# Mutating a minibinder against a Streptomyces discoidin domain-containing protein

The starting design was a helical minibinder of 69 residues, modelled against a discoidin domain-containing protein from an unclassified Streptomyces. The target sequence may represent a single domain of that protein.

Target: MKGTSGADAGGSSFDVIDPGPELPRTGWTAKASDASQWDAPGNMLDGNSGTRYSSGTGQYDGLWIQVDMGQTQTFNKIVLDVGGSVSDYARSADVYVSTDGTDWTKVSSVADGQRVHLISFPTQTARYIKVVNTGNVARNWWSVAEFNLYN

Starting design: QSASEERREYLKNLMLVLKAIQELFKEHPEIQDFFENPPGVHVEYDTKMSPEEVVKYLKKEYKRLKKLQ

Here is the predicted structure of the unmutated complex.
């Protein structure tokens, strides 16, 4: 049995994300508090990692994106995917949900932002979700190439 | 053909890329500092690149962009 690799700890501390199948995004629409004229919010819902929402301004506390799912959905995870950008990810964020688009409930507050960011929270049943950037990274825009929800 | 399967494969590749970038940054803190604290520089890599291709690309872009400063 020469060639049996020893237990290579395969145990780098980095875990591969596999959140399962995403919720279908048919009929979803997106808004943002600020968007560049080139990179509209809807680009994060189009299934093309080569297109993105981008804020058109440096990241600031209170900059938000919002998705209307068109009807009530059940979910407990987001993946925010910055695509090919090295720096345009949110460092920290608050997540809100709503059934009517006007009364919001905070369901998560995170400070572990990454280029591919999985945010988990207790299962929600809601039509709207808002992610509010809570960092100040004036030198970097906020970009999201794909926005997905999971259950 | 399944869009969900494609999305999961895409995410797997991006996670491997993220890991490779983190390893690059651990080995080269000056490259990490340059890309995470850039003076108005935006760098994008192709999301279809392998982890090895992304690392090579970022090293090349670091050298190119440092010369322009």
């Amino acid at each position: 049995m020469k060639g049996t690799s020893g237990a290579d700890a395969g145990g780098s501390s980095f875990d591969v994300i596999d959140p399962g199948p995403e919720l279908p995004r048919t009929g979803w629409t997106a808004k943002a508090s600020d968007a560049s004229q080139w990179d509209a919010p809807g680009n994060m819902l189009d299934g093309n990692s080569g297109t993105r929402y981008s804020s058109g301004t440096g990241q600031y506390d209170g900059l938000w994106i919002q998705v209307d799912m068109g009807q009530t959905q059940t979910f407990n995870k987001i993946v925010l995917d910055v695509g090919g950008s090295v720096s345009d990810y949110a460092r920290s964020a608050d997540v809100y949900v709503s059934t009517d688009g006007t009364d919001w409930t905070k369901v998560s507050s995170v400070a572990d932002g990454q280029r591919v960011h999985l945010i988990s929270f207790p299962t929600q049943t809601a039509r709207y979700i808002k992610v509010v950037n809570t960092g100040n990274v004036a030198r970097n825009w906020w970009s999201v190439a794909e926005f997905n929800l999971y259950n | 053909q399944s869009a969900s399967e494609e999305r999961r494969e895409y995410l797997k590749n991006l996670m491997l890329v993220l890991k490779a970038i983190q390893e690059l940054f651990k080995e080269h803190p000056e490259i990490q500092d340059f890309f995470e604290n850039p003076p108005g520089v935006h760098v994008e890599y192709d999301t279809k690149m392998s982890p090895e291709e992304v690392v090579k690309y970022l090293k090349k872009e670091y050298k190119r962009l440092k010369k322009l400063q």

The binder's first helix lay across a surface running from the target's acidic Glu22 and Asp81 to its Val116, Phe14 and Arg115. The second helix met target Val86 and Arg115, and the following loop formed backbone hydrogen bonds with target Gly84 and Val86.

All structures and effects on binding came from computation, not from experiment. Each mutant was made from, and compared with, the best design so far, called the template.

## 1. L16A+L18D

In the first helix, binder Leu16 had no lasting target contact, while Leu18 rested against target Phe14 and Arg115. With alanine and aspartate in their places, the mutant was expected to be a much stronger binder, and it became the template.

Binder Asp18 formed a salt bridge with target Arg115, whereas Ala16 only grazed target Val16. Giving the arginine an opposite charge was a plausible source of the gain, although neither mutation was tested alone.

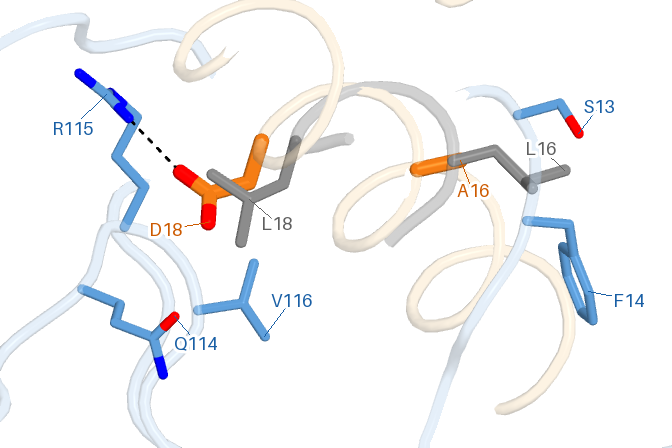
L18D and L16A, with old side chains in gray, new ones in orange, and target residues including Phe14, Arg115 and Val116 in blue. Only one of the repeated predictions is pictured each time, with dashes for its possible hydrogen bonds; some don't hold up in repeat predictions, and the text doesn't count them.

## 2. R8Y

Binder Arg8, in the first helix, formed a salt bridge with the target's own Asp18. Tyrosine here was expected to give a weaker binder, so the template was kept.

The ring lay against target Val16, but the salt bridge was gone, as was the hydrogen bond from binder Ser4 to target Glu22. Nonpolar contact apparently could not repay these polar losses.

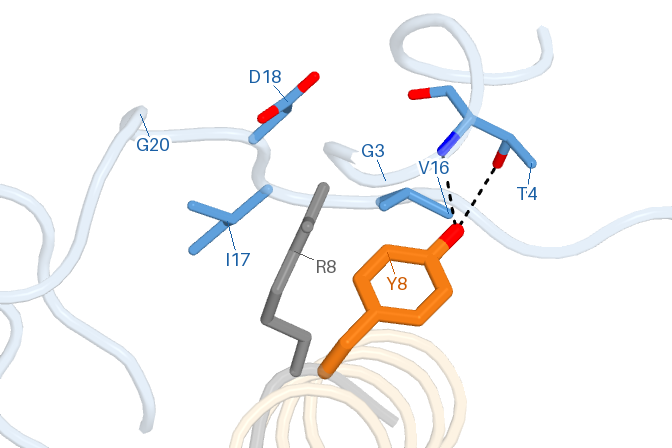
R8Y, shown with target Val16, Ile17, Asp18 and Gly20.

## 3. L11R+E36R

Binder Leu11, in the first helix, touched target Pro19 and Val79. Binder Glu36, in the second, paired with target Arg115 and hydrogen-bonded to target Tyr89 and, through a backbone contact, Asn140. The double mutant was expected to be a much weaker binder and was discarded.

The binder shifted on the target. Its Arg11 paired with target Glu22, but its Arg36 sat beside the positive target Arg91. Charge repulsion and lost nonpolar packing may both have contributed.

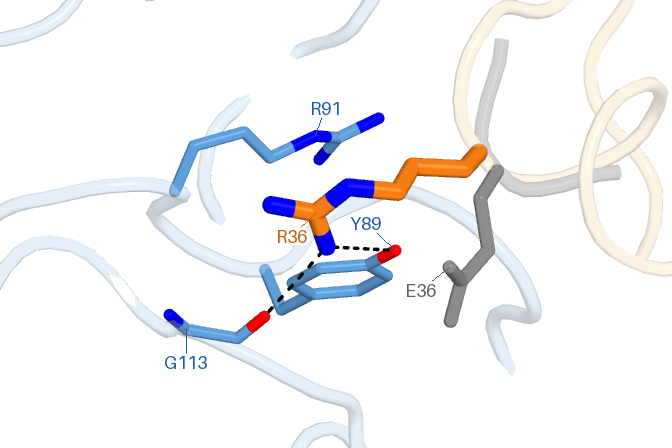
E36R with target Tyr89, Arg91 and Gly113, the old binder superimposed on the new pose.

## 4. E36Y

Binder Glu36, the partner of target Arg115, Tyr89 and Asn140, was next changed alone. The result was expected to be a far weaker binder, and glutamate stayed.

The mutant could not be placed reliably on the target, so its contacts were unknown. A bulky, neutral ring was probably a poor substitute for a carboxylate near target Arg91 and Arg115.

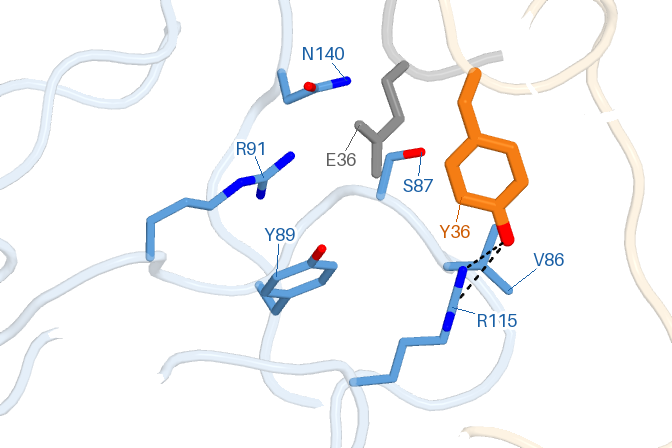
E36Y, shown with target Tyr89, Arg91, Arg115 and Asn140.

## 5. R8F

Phenylalanine replaced binder Arg8, which had paired with target Asp18. This mutant was expected to be a weaker binder and was set aside.

The ring contacted target Val16, Ile17 and Asp18, while binder Ser4 again lost its hydrogen bond. That both aromatic replacements fared alike suggested that this acidic patch preferred a positive charge.

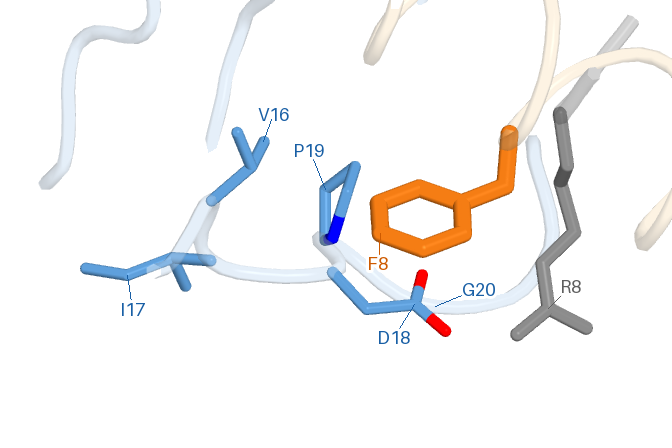
R8F, shown with target residues Val16 through Gly20.

## 6. D18Y+F35V

Binder Asp18 held the salt bridge to target Arg115, and Phe35, in the second helix, lightly brushed target Val86 and Ser87. Changing both was expected to produce a weaker binder, and neither mutation was kept.

Binder Tyr18 packed against and hydrogen-bonded to target Gln114, while Val35 scarcely reached target Val86. The missing salt bridge was a likely cost, but shrinking binder Phe35 could also have mattered.

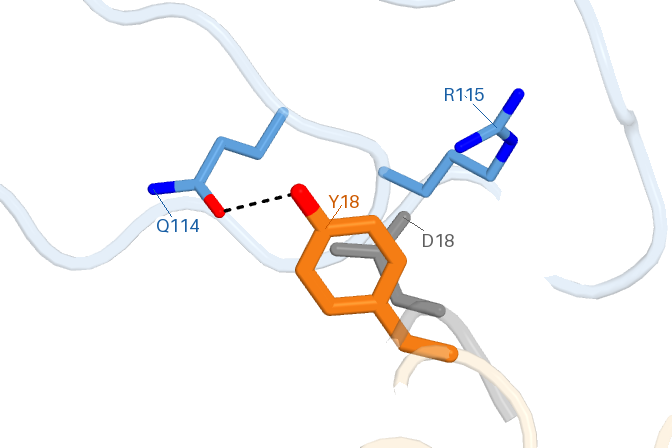
D18Y, shown with target Gln114 and Arg115.

## 7. R7M

Binder Arg7, in the first helix, paired with target Glu22 but also lay near the like-charged target Arg25. The methionine mutant was expected to be a stronger binder and became the template.

Binder Met7 fitted against target Glu22, Glu146 and Asn148. A long, neutral side chain presumably preserved packing while relieving repulsion, showing how a salt bridge's value can depend on its neighbours.

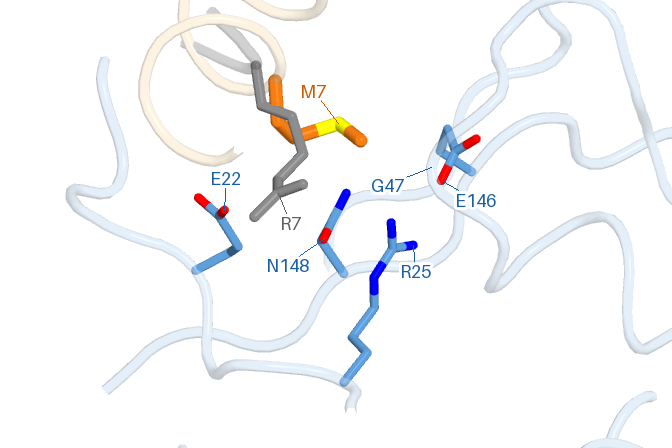
R7M, shown with target Glu22, Arg25, Glu146 and Asn148.

## 8. S4R+A20F+E23L

Along the first helix, binder Ser4 hydrogen-bonded to target Glu22, and binder Ala20 and Glu23 touched target Phe14. The triple mutant was expected to be a much weaker binder, leaving the template unchanged.

No dependable bound arrangement emerged. Crowding of target Phe14 by the new ring was one possibility and loss of the serine's hydrogen bond another, but no contacts were available to decide.

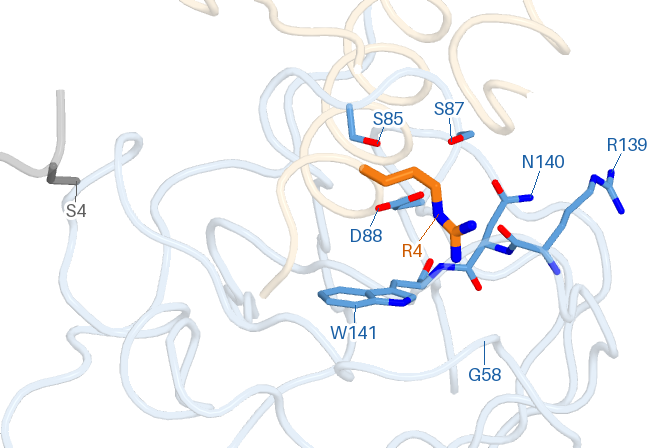
S4R with target Ser85, Asp88, Arg139 and Trp141, the mutant superimposed on the template's pose.

## 9. R8L+D18A

Binder Arg8 paired with target Asp18 and lay against target Gly20 and Pro21, while binder Asp18 paired with target Arg115. With leucine and alanine substituted, a far weaker binder was expected, and the mutant was dropped.

Its position on the target was uncertain. Neither replacement could form a salt bridge, so the first helix had probably lost its electrostatic anchoring.

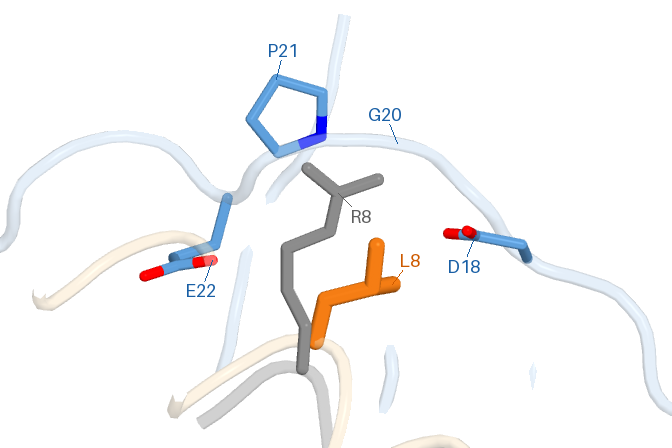
R8L with target Asp18, Gly20, Pro21 and Glu22, the mutant superimposed on the template's pose.

## 10. F35Q

Binder Phe35 made only glancing contact with target Val86 and Ser87. The glutamine mutant was expected to be a much weaker binder and was not retained.

Binder Gln35 still brushed target Val86, so the local contacts did not explain so large an effect. Some first-helix contacts disappeared, hinting that phenylalanine helped hold the binder in shape in a way a polar amide could not.

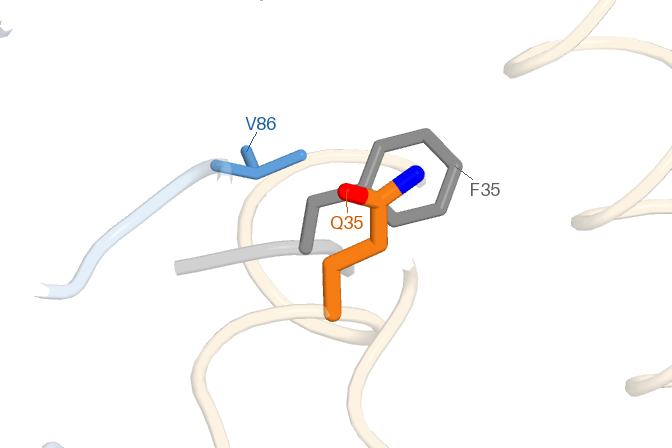
F35Q, shown with target Val86.

## 11. L14R

Binder Leu14, midway along the first helix, lay against target Asp81 and Val116. Arginine was expected to make a stronger binder, and this mutant became the template.

Binder Arg14 kept that packing, formed a salt bridge with target Asp81 and hydrogen-bonded to the backbone of target Gly83. Its hydrocarbon stem seemingly did leucine's job while its charged tip satisfied nearby polar groups.

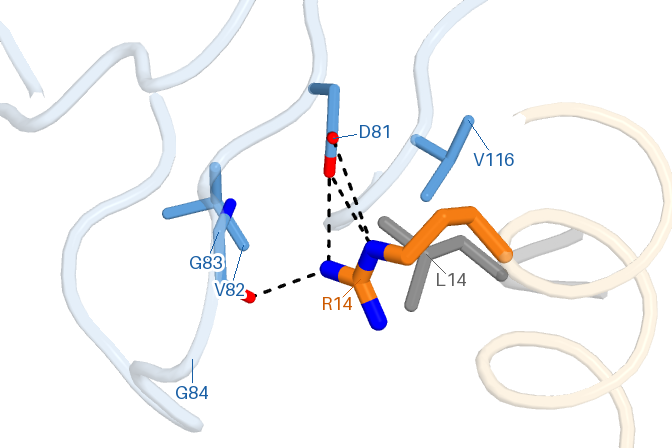
L14R, shown with target Asp81, Gly83 and Val116.

## 12. M7R+E23K

Binder Met7 rested on target Glu22 and Glu146, while binder Glu23 hardly reached target Phe14. The mutant was expected to bind about as well as the template, which was kept.

Binder Arg7 regained its salt bridge with target Glu22, and Lys23 made no persistent contact. Since methionine had earlier been favored over arginine, E23K or the intervening L14R might have offset the reversal. The contacts did not settle this.

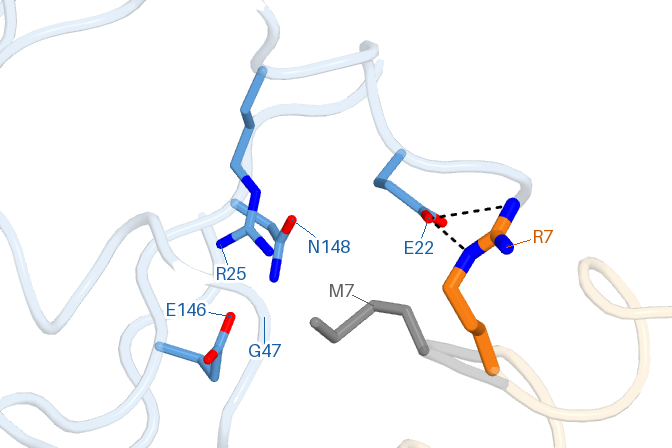
M7R, shown with target Glu22, Arg25, Glu146 and Asn148.

## 13. E23K+P38E+Y45A

Binder Glu23 skimmed target Phe14. In the binder's loop, Pro38 had no regular partner, while Tyr45 lay against target Gly84 and Val86 and shared a backbone hydrogen bond with the glycine. The triple mutant was expected to be a stronger binder and became the template.

Binder Lys23 and Glu38 made no lasting contacts. Binder Ala45 kept the backbone bond, and Val43 gained one with target Val86, although Glu36 lost its bridge to target Arg115. Removing the ring may have let the loop settle closer, but no single mutation could be credited.

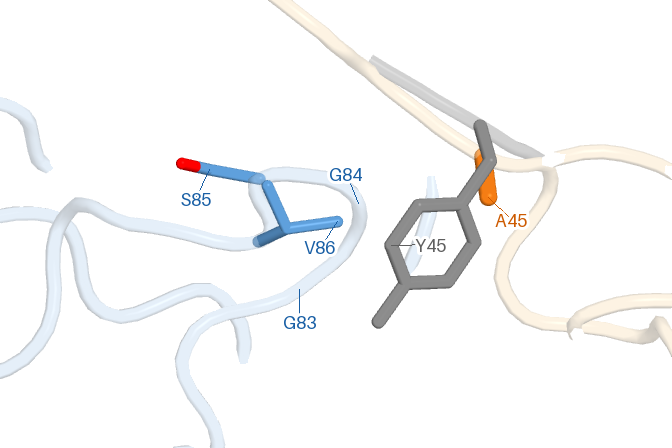
Y45A, shown with target residues Gly83 through Val86.

## 14. F25M+E36K+E52G

Binder Phe25, in the first helix, leaned on target Arg115, and Glu36 now paired with target Arg91. Glu52, in the binder's third helix, had no stable contact. Together the mutations were expected to yield a weaker binder, and none was carried forward.

Binder Met25 lost steady contact, Lys36 made only a backbone hydrogen bond with target Arg139, and Gly52 grazed target Asp8. Losing the negative charge of binder Glu36 was a likely cause, consistent with its other replacements.

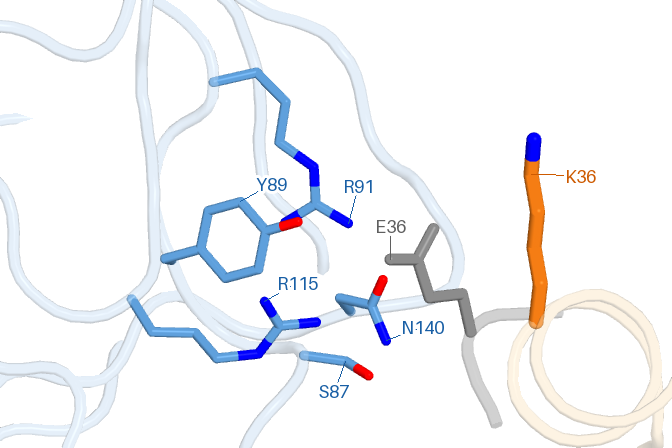
E36K, shown with target Tyr89, Arg91, Arg115 and Asn140.

## 15. K12L+D18Y+Q22D

In the binder's first helix, Lys12 brushed target Val16 and Gln22 hydrogen-bonded to target Gln114. Binder Asp18 engaged both the charge of target Arg115 and the target backbone at Arg115 and Val116. This mutant was expected to be a much weaker binder and was discarded.

The binder moved, its Tyr18 hydrogen-bonding to target Asp81 and Gly83 and its Asp22 taking over the bridge to target Arg115. Binder Leu12 remained peripheral. A carboxylate one helical turn away apparently could not reproduce the original arrangement.

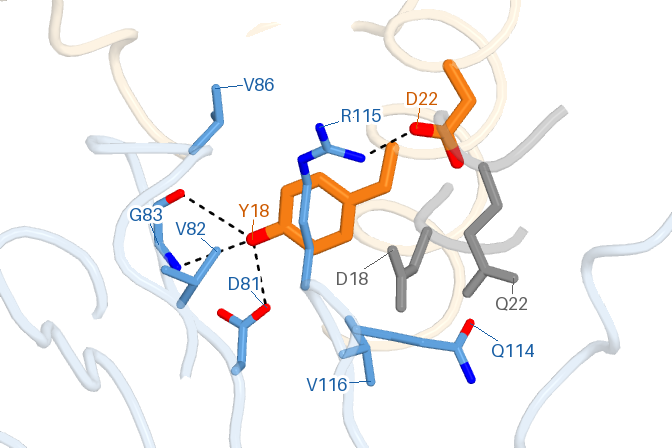
D18Y and Q22D, shown with target Asp81, Gly83, Gln114, Arg115 and Val116.

## 16. E27A

Binder Glu27, late in the first helix, had no consistent target contact. The alanine mutant was expected to be neither a stronger nor a weaker binder, so the template stood.

Alanine likewise found no partner, suggesting that this position contributed little to the interface.

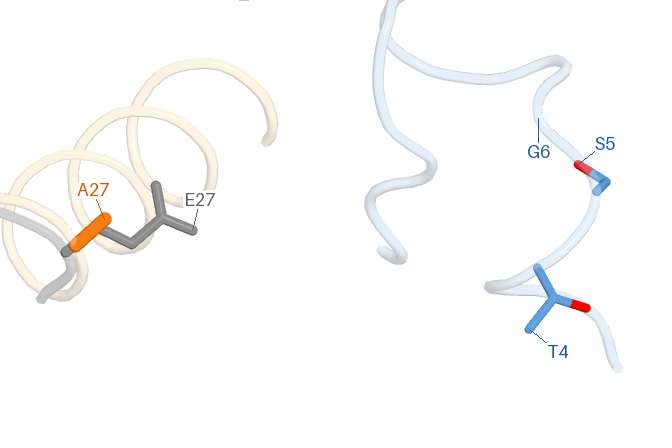
E27A, shown with target Thr4, Ser5 and Gly6.

## 17. F25W

Binder Phe25 lay against target Arg115. With tryptophan there, binding was expected to be about the same, and phenylalanine was retained.

The larger ring contacted target Val86 instead, while binder Val43 lost its backbone hydrogen bond to that residue. The gain and loss may have roughly cancelled.

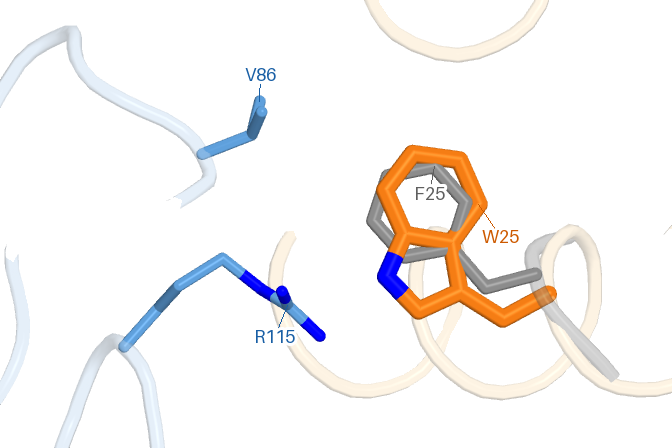
F25W, shown with target Val86 and Arg115.

## The resulting design and what the target favored

The best design was mutant 13, carrying R7M+L14R+L16A+L18D+E23K+P38E+Y45A. It was expected to be a much stronger binder than the starting design, and its interface was predicted with confidence.

Final design: QSASEEMREYLKNRMAVDKAIQKLFKEHPEIQDFFENEPGVHVEADTKMSPEEVVKYLKKEYKRLKKLQ

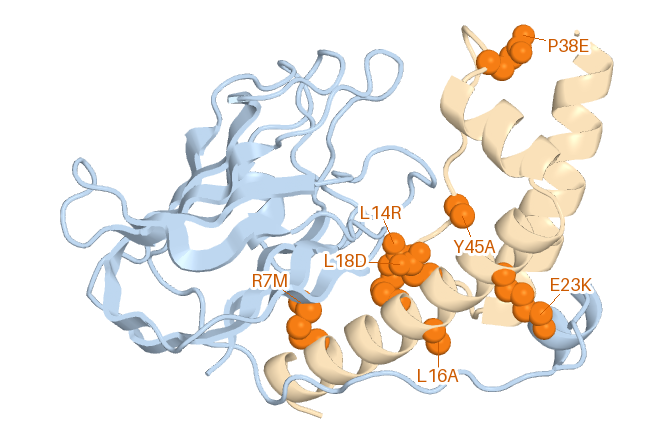
The whole final complex, with the target in pale blue, the binder in pale orange and side chains that differ from the start as orange spheres.

Above all, the predictions favored charges matched to their surroundings. In the binder's first helix, this meant Arg8 opposite target Asp18, Arg14 opposite target Asp81, and aspartate at position 18 opposite target Arg115. Neutral methionine suited binder position 7, near target Glu22 and Arg25, although arginine was tolerated in one later combination. Binder Tyr10 and Met15, never varied, added packing against target Asp81 and Val116, respectively.

In the binder's second helix, the predictions favored phenylalanine at position 35, perhaps for structural support, and glutamate at position 36, near target Arg91 and Arg115. The following loop held target Gly84 and Val86 through backbone hydrogen bonds, for which alanine sufficed at binder position 45.

The predictions argued against aromatic rings at binder positions 8 and 36 and glutamine at 35. Mutants that replaced binder Asp18 or put a positive charge at position 36 also fared poorly, though always alongside other mutations. Where a binder charge had a well-matched partner on this target, keeping the pair was favored over trading it for nonpolar bulk.